User: The target is a SatD family protein (SatD) from Clostridium.

Target sequence: MIYSVINMDIVHSRKIKNRIEVQNIIKNYLKSLSNKYEDKLLTPITITLGDEWQIVLKDISKSYTIITEINEFLSNYGIKTYSGIGIGSISTEVYNRSSNMDGEAFINARNALNLSKKGGGLINSKANRVLLNEYFVSRNEEVAVSLENDNLNSKLDLVSVINSLIESTEILLNKITPKQWIVIKGYRKAGSYNKMVEEGISNSKSDISQKLNSAEFFVIENNIRIIESLFAQYKER

Starting nanobody: QLQLVESGGGLVQAGGSMRLSCAASRNIGNFAVGWHRQAPGKQRELVAKIYKDWIYYADSVKGRFTISRDNTKNTVYLQMNSLKVEDTAVYYCAAFSPEERRFYWGQGTQVTVSS

In silico complex, binder last:
Amino acid sequence: MIYSVINMDIVHSRKIKNRIEVQNIIKNYLKSLSNKYEDKLLTPITITLGDEWQIVLKDISKSYTIITEINEFLSNYGIKTYSGIGIGSISTEVYNRSSNMDGEAFINARNALNLSKKGGGLINSKANRVLLNEYFVSRNEEVAVSLENDNLNSKLDLVSVINSLIESTEILLNKITPKQWIVIKGYRKAGSYNKMVEEGISNSKSDISQKLNSAEFFVIENNIRIIESLFAQYKER
Amino acid sequence: QLQLVESGGGLVQAGGSMRLSCAASRNIGNFAVGWHRQAPGKQRELVAKIYKDWIYYADSVKGRFTISRDNTKNTVYLQMNSLKVEDTAVYYCAAFSPEERRFYWGQGTQVTVSS
Repeated sequence: MIYSVINMDIVHSRKIKNRIEVQNIIKNYLKSLSNKYEDKLLTPITITLGDEWQIVLKDISKSYTIITEINEFLSNYGIKTYSGIGIGSISTEVYNRSSNMDGEAFINARNALNLSKKGGGLINSKANRVLLNEYFVSRNEEVAVSLENDNLNSKLDLVSVINSLIESTEILLNKITPKQWIVIKGYRKAGSYNKMVEEGISNSKSDISQKLNSAEFFVIENNIRIIESLFAQYKER
Repeated sequence: QLQLVESGGGLVQAGGSMRLSCAASRNIGNFAVGWHRQAPGKQRELVAKIYKDWIYYADSVKGRFTISRDNTKNTVYLQMNSLKVEDTAVYYCAAFSPEERRFYWGQGTQVTVSS
């Protein structure tokens, strides 16, 4: 069985004012999020060192989605994260001493987090970094892209496609302003422009539309949905 | 190492009750312990899980099955009431240790529900 392990760490955690208060806010949020994801998690999300936490998902498709929910919450406090996603098996023992494959998911997640901190994608410090490392399974898995001619067989691996799309989506997310975040969070809650105006979240539908479009909100949502679909392909294998 | 031994399976009439036990060779208080079942020709499915005060049930067994634990006996129980023929399966105890990053599985116990 294949799992997703996610390691998250706060960027510049030593510079956070009111650290104890912030840690408590994060603890309470992660407990609430664990209850929301109960049917998708192996265990509740727990903070390991005060500003790091680990997520163990049996539903691999949610690997990026849960990170975006956490980072949307953290945006209320100006907090950014490094994230590493590891896909693979978890070490298994049976009473009769038959052993399965090594526990690749946890090692892949650690390696991915370390690469994220070293600028394994874009240049560090300004963007959340999410790095997927699929390679700990003994088999190569590839996603074929139909751009090849008859004499060439070029393939993109699934990890490269996912990481590229995550990186592009993170660039968009990092450009969202606090005023745009207010409108985005209101839209998620209310579900329509009419309800947002009725509830006093915004004075006009035109302002809502302008802020969602300038934030690239619908592009971001579409990318997250596609990333979910790409992650789901690991489970089918 | 951790050994998990399931007991309490057998034959029961539809509408009846049965209690499964999963005895662990050491303390499992920090483990996520679950009951899984596998019917012939079907995939193994999680039925119920307990981790501290966090309890999960599959929709197919809600209201009929109850998971509980006795940490003094290192044992997790599955009380199965109002049993149906479709509950017929091999039931496995599984324990996940977040600290050890490892699953442990028992050998399974057969539950057969006759109509």

Reply: None of these binders has been made or assayed, so every structure and binding effect is a prediction.

User: Numbering sequentially along each chain, what does Y56G/R101K do to the nanobody?

Reply: Y56 in CDR2 rests against target D39, while R101 in CDR3 touches target F106 near the positive target R110. Predicted binding is much stronger, and this design becomes the parent. G56 only grazes target E38, which now forms a salt bridge with binder K49, though K49 also nears target K58. K101 keeps the F106 contact without the close approach to R110. Making room for the bridge and easing repulsion may both help.

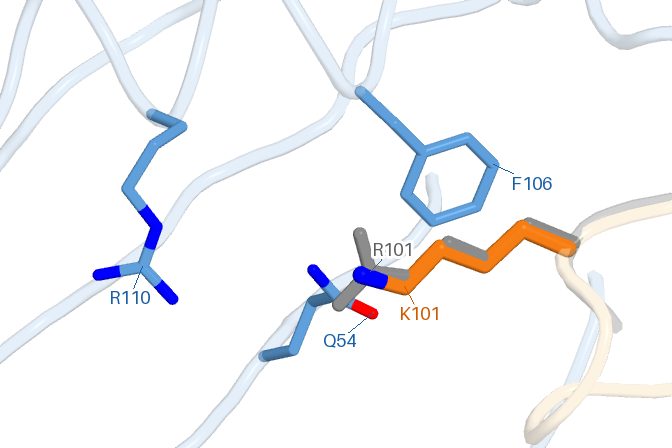
R101K beside target Q54, F106 and R110, with the old side chain gray, the new one orange and target residues blue. Only one of the repeated predictions is pictured each time, with dashes for its possible hydrogen bonds; the text counts only contacts that most of the models share.

User: What about F96I/F103R?

Reply: Both CDR3 rings touch target L42 and I90. F96 also meets target T43 and F106, while F103 meets target Y3 and T92 and forms backbone hydrogen bonds with target S91 and E93. The pair is predicted to destabilize the complex greatly. No reliable binding mode emerges, but a charged arginine probably suits this hydrophobic patch poorly.

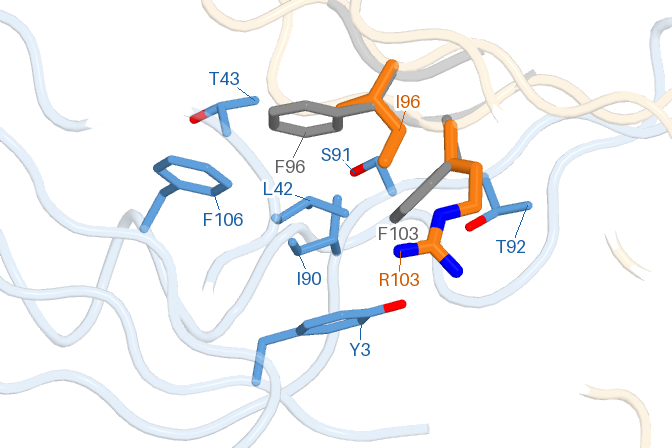
F96I/F103R overlaid on the parent's pose, near target Y3, L42, I90 and F106.

User: And K101V/F103L?

Reply: K101 lies against target F106, and F103 sits among target Y3, L42, I90 and T92. Predicted binding is far weaker. The nanobody cannot be placed with certainty, so its new contacts are unknown. The smaller side chains may cover too little surface, but neither can be blamed alone.

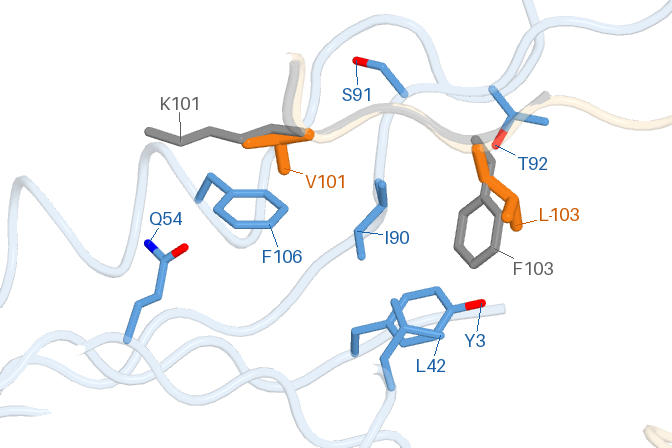
K101V/F103L overlaid on the parent's pose, near target Y3, L42, Q54, I90 and F106.

User: How does A32V/P98L fare?

Reply: A32 in CDR1 just brushes target L42 and T43, and P98 in CDR3 just brushes T43. These substitutions are predicted to stabilize the complex, giving the new parent. V32 and L98 both settle against T43, and binder K101 gains a hydrogen bond to target Q54. The larger aliphatic groups probably fill spare space, and removing proline may let the loop adjust.

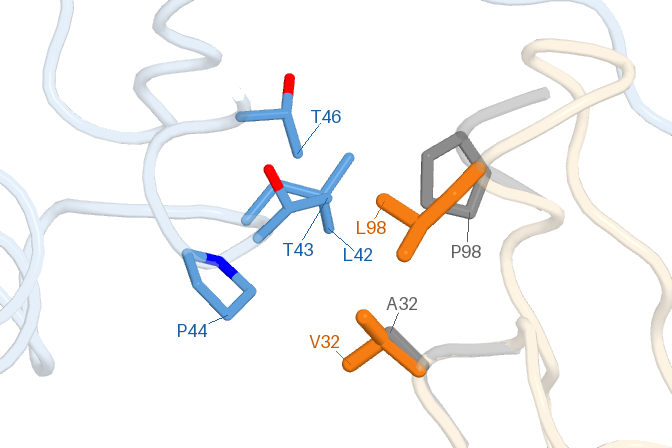
A32V/P98L with target L42, T43, P44 and T46.

User: What happens with K101F/Y104H?

Reply: K101 now engages target Q54 and F106, and Y104 in CDR3 leans on target E93. Predicted binding is much weaker than the parent's. H104 hydrogen-bonds to E93, while F101 retains F106 but has no donor for Q54. Losing that bond, or the tyrosine's packing, may outweigh the gain.

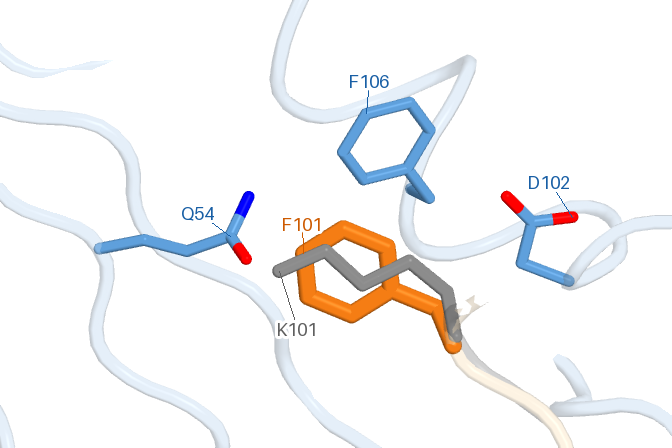
K101F with target Q54, D102 and F106.

User: What does G56Y/R102L do?

Reply: G56 hardly reaches target E38, and R102 in CDR3 contacts target S91. The change is predicted to destabilize the complex substantially. L102 still meets S91, and the restored tyrosine lies against target E38 and D39, but binder K49 loses its packing and salt bridge with E38. This mirrors the first design, suggesting that the ring obstructs the charge pair.

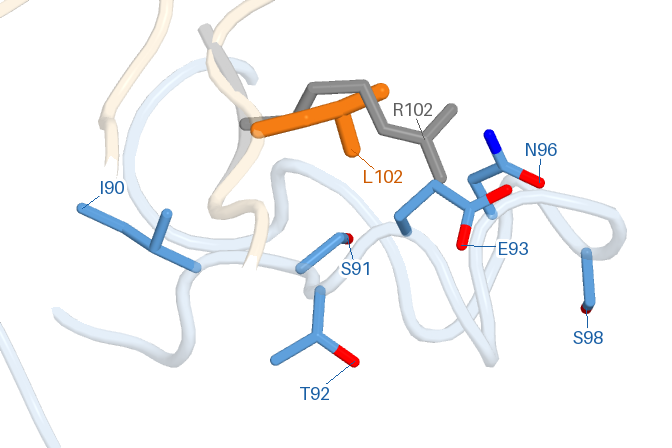
R102L with target I90, S91, T92 and E93.

User: And I55N/G56M?

Reply: Both CDR2 residues make only glancing contact with target E38. Predicted binding is again much weaker. N55 stays peripheral, while M56 presses against target E38 and D39. Binder K49 loses its bridge, and binder W54 loses contact with target L42. Since flexible methionine behaves like tyrosine, the likely problem is bulk at position 56, aromatic or not.

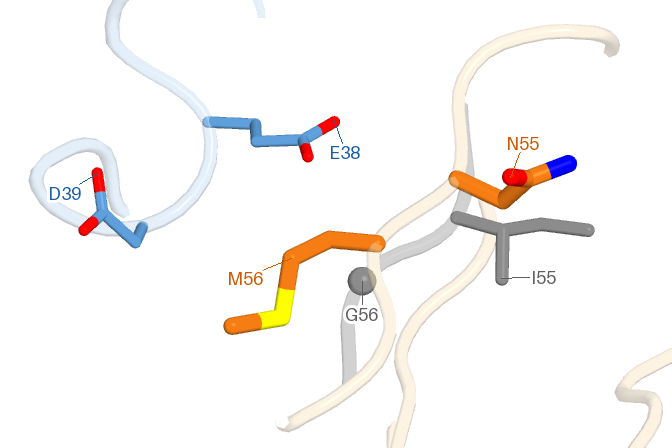
I55N/G56M with target E38 and D39.

User: What about F96L/R102S?

Reply: F96 spans target L42, T43, I90 and F106, and R102 touches target S91. Predicted binding is essentially unchanged, so the parent stays. The nanobody shifts: L96 meets target L42, T43 and M101, and S102 skims target S99 and M101. Binder K101 trades its Q54 and F106 contacts for a backbone hydrogen bond with M101, binder L98 picks up F106, and binder W54 swaps L42 for target N35. These gains seem to balance the losses.

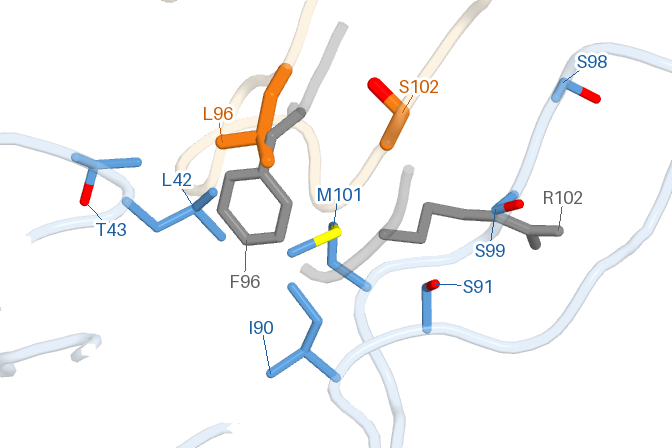
F96L/R102S with target L42, T43, I90, S91, S99 and M101.

User: How does V32I/D53Y compare?

Reply: V32 sits against target T43, and D53 in CDR2 scarcely reaches target K31. Together the substitutions are predicted to destabilize the complex severely. There is no dependable structure to explain why. Isoleucine might overfill the space beside T43, or tyrosine might fit poorly where a small acid lies near a lysine.

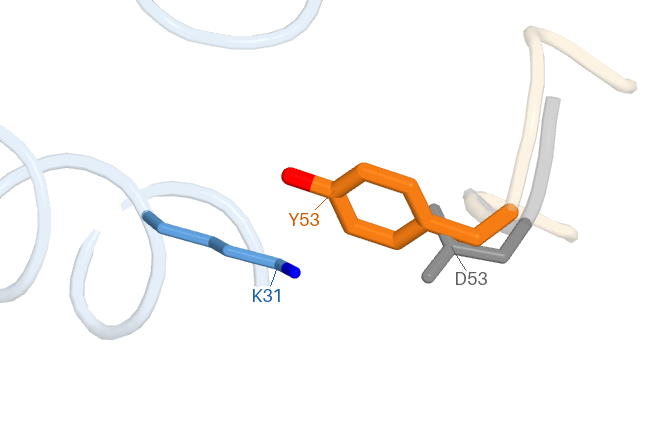
D53Y overlaid on the parent's pose, near target K31.

User: And Y51G/R102L?

Reply: Y51 in CDR2 lies against target P44, and R102 against target S91. Predicted binding becomes far weaker, and the binding mode is uncertain. Aromatic rings pair well with proline, so removing this one is a plausible cost, though R102L may contribute too.

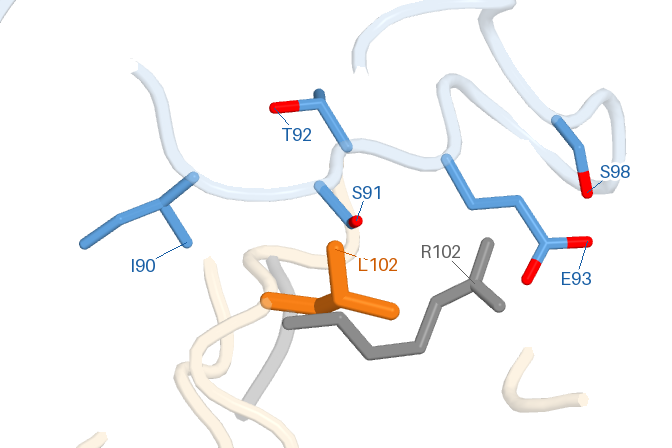
R102L overlaid on the parent's pose, near target I90, S91, T92 and E93.

User: What comes of F96M/K101Y?

Reply: F96 covers target L42, T43, I90 and F106, while K101 bonds to target Q54 and shares F106. This design has much weaker predicted binding. Y101 keeps both partners and adds target V56, but M96 retains only L42 and T43. Binder F103 loses target Y3, binder R102 loses target S91, and binder W54 exchanges L42 for target N35. Looser packing across the site may cancel what the tyrosine adds.

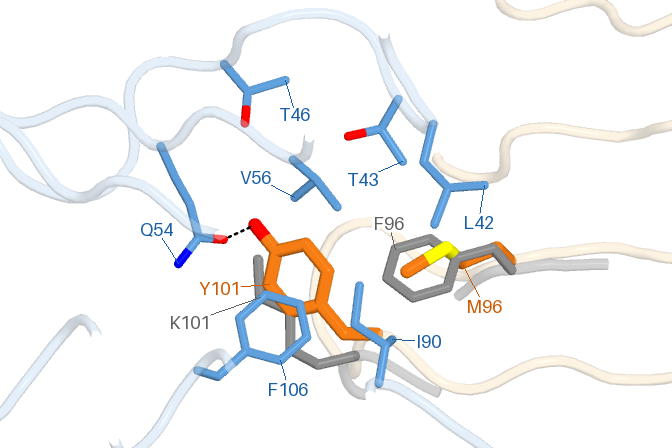
F96M/K101Y with target L42, T43, Q54, V56, I90 and F106.

User: What about F96W/K101N, at the same positions?

Reply: F96 again starts on the patch around target L42 and I90, and K101 beside target Q54 and F106. The pair is predicted to destabilize the complex greatly. W96 keeps all the phenylalanine's partners, but binder F103 loses target Y3. N101 touches F106 without bonding to Q54. Asparagine is probably too short, and the larger ring may nudge F103.

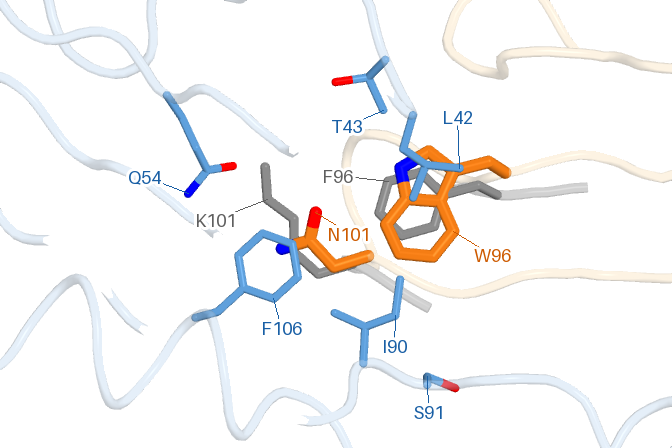
F96W/K101N with target L42, T43, Q54, I90 and F106.

User: And G56Y/K101Q?

Reply: G56 is at the fringe of target E38, and K101 contacts target Q54 and F106. Predicted binding is far weaker. Q101 preserves both interactions, whereas Y56 settles on target E38 and D39 and binder K49 again loses its salt bridge. That points toward position 56, although losing the charge at 101 could also matter.

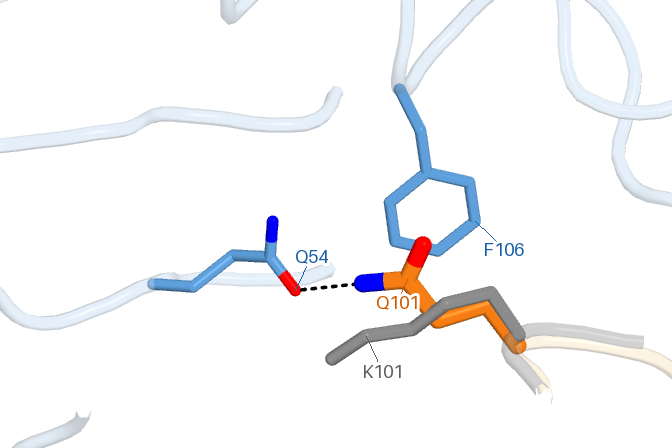
K101Q with target Q54 and F106.

User: What does F103L/Y104R do?

Reply: F103 nestles among target Y3, L42, I90 and T92, and Y104 touches target E93. Predicted binding is about the same, and the parent is kept. L103 loses the ring's packing but holds the backbone hydrogen bonds to target S91 and E93. R104 stays against E93 and adds a salt bridge. That bridge may compensate, which would help explain why F103L fares worse alongside K101V.

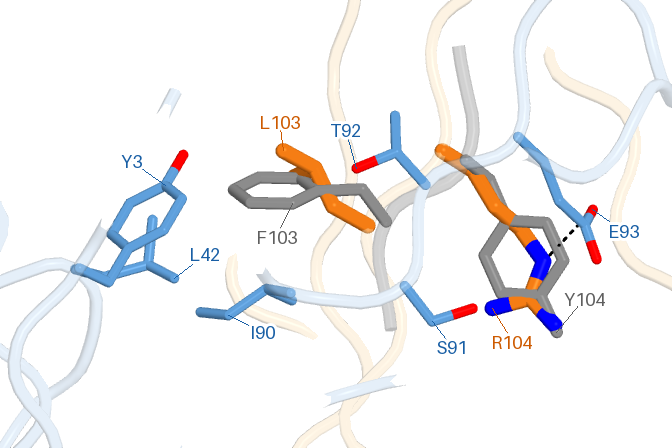
F103L/Y104R with target Y3, L42, I90, S91, T92 and E93.

User: How about W54S/F103K?

Reply: W54 in CDR2 hydrogen-bonds to the backbone of target S34 and spreads over target E38, L41, L42, T43 and P44. F103 occupies the patch by target Y3 and I90. The substitutions are predicted to destabilize the complex severely, leaving no trustworthy placement. Replacing two large nonpolar surfaces with polar groups probably removes too much packing.

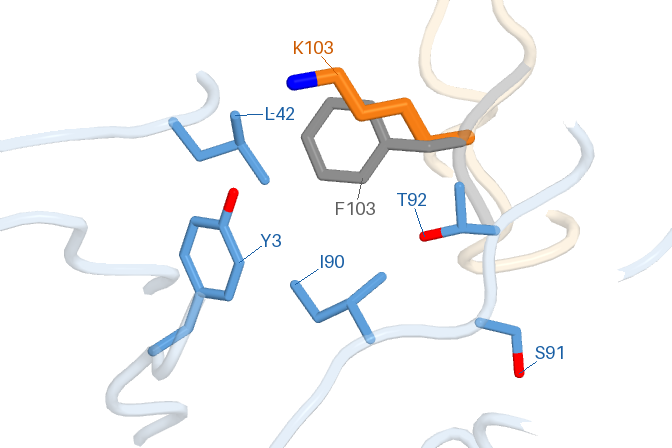
F103K overlaid on the parent's pose, near target Y3, L42, I90, S91 and T92.

User: Which design is best overall?

Reply: It is the parent carrying A32V/Y56G/P98L/R101K, whose predicted binding is much stronger than the starting nanobody's.

Final sequence: QLQLVESGGGLVQAGGSMRLSCAASRNIGNFVVGWHRQAPGKQRELVAKIYKDWIGYADSVKGRFTISRDNTKNTVYLQMNSLKVEDTAVYYCAAFSLEEKRFYWGQGTQVTVSS

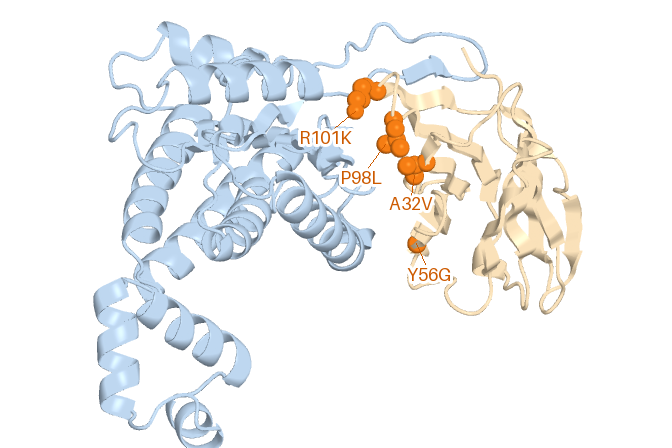
The whole final complex, with the target pale blue, the binder pale orange and side chains that differ from the start as orange spheres.

User: What does this target want from a binder?

Reply: The predictions favor aromatic cover of the surface around target L42, T43, P44 and I90, supplied by binder Y51, W54, F96 and F103, with the backbone at 103 bonded to target S91 and E93. They also favor aliphatic V32 and L98 against target T43, lysine at 101 reaching target Q54 and F106, and glycine at 56, which appears to let binder K49 pair with target E38.

Because the substitutions come in pairs, these individual preferences are inferences. Leucine is tolerated at 96 alongside R102S and at 103 alongside Y104R, with no clear gain. The predictions argue against bulk at 56, positive charge at 103, stripping the rings from 51 or 54, and giving up the bond to target Q54 without new contacts to offset it.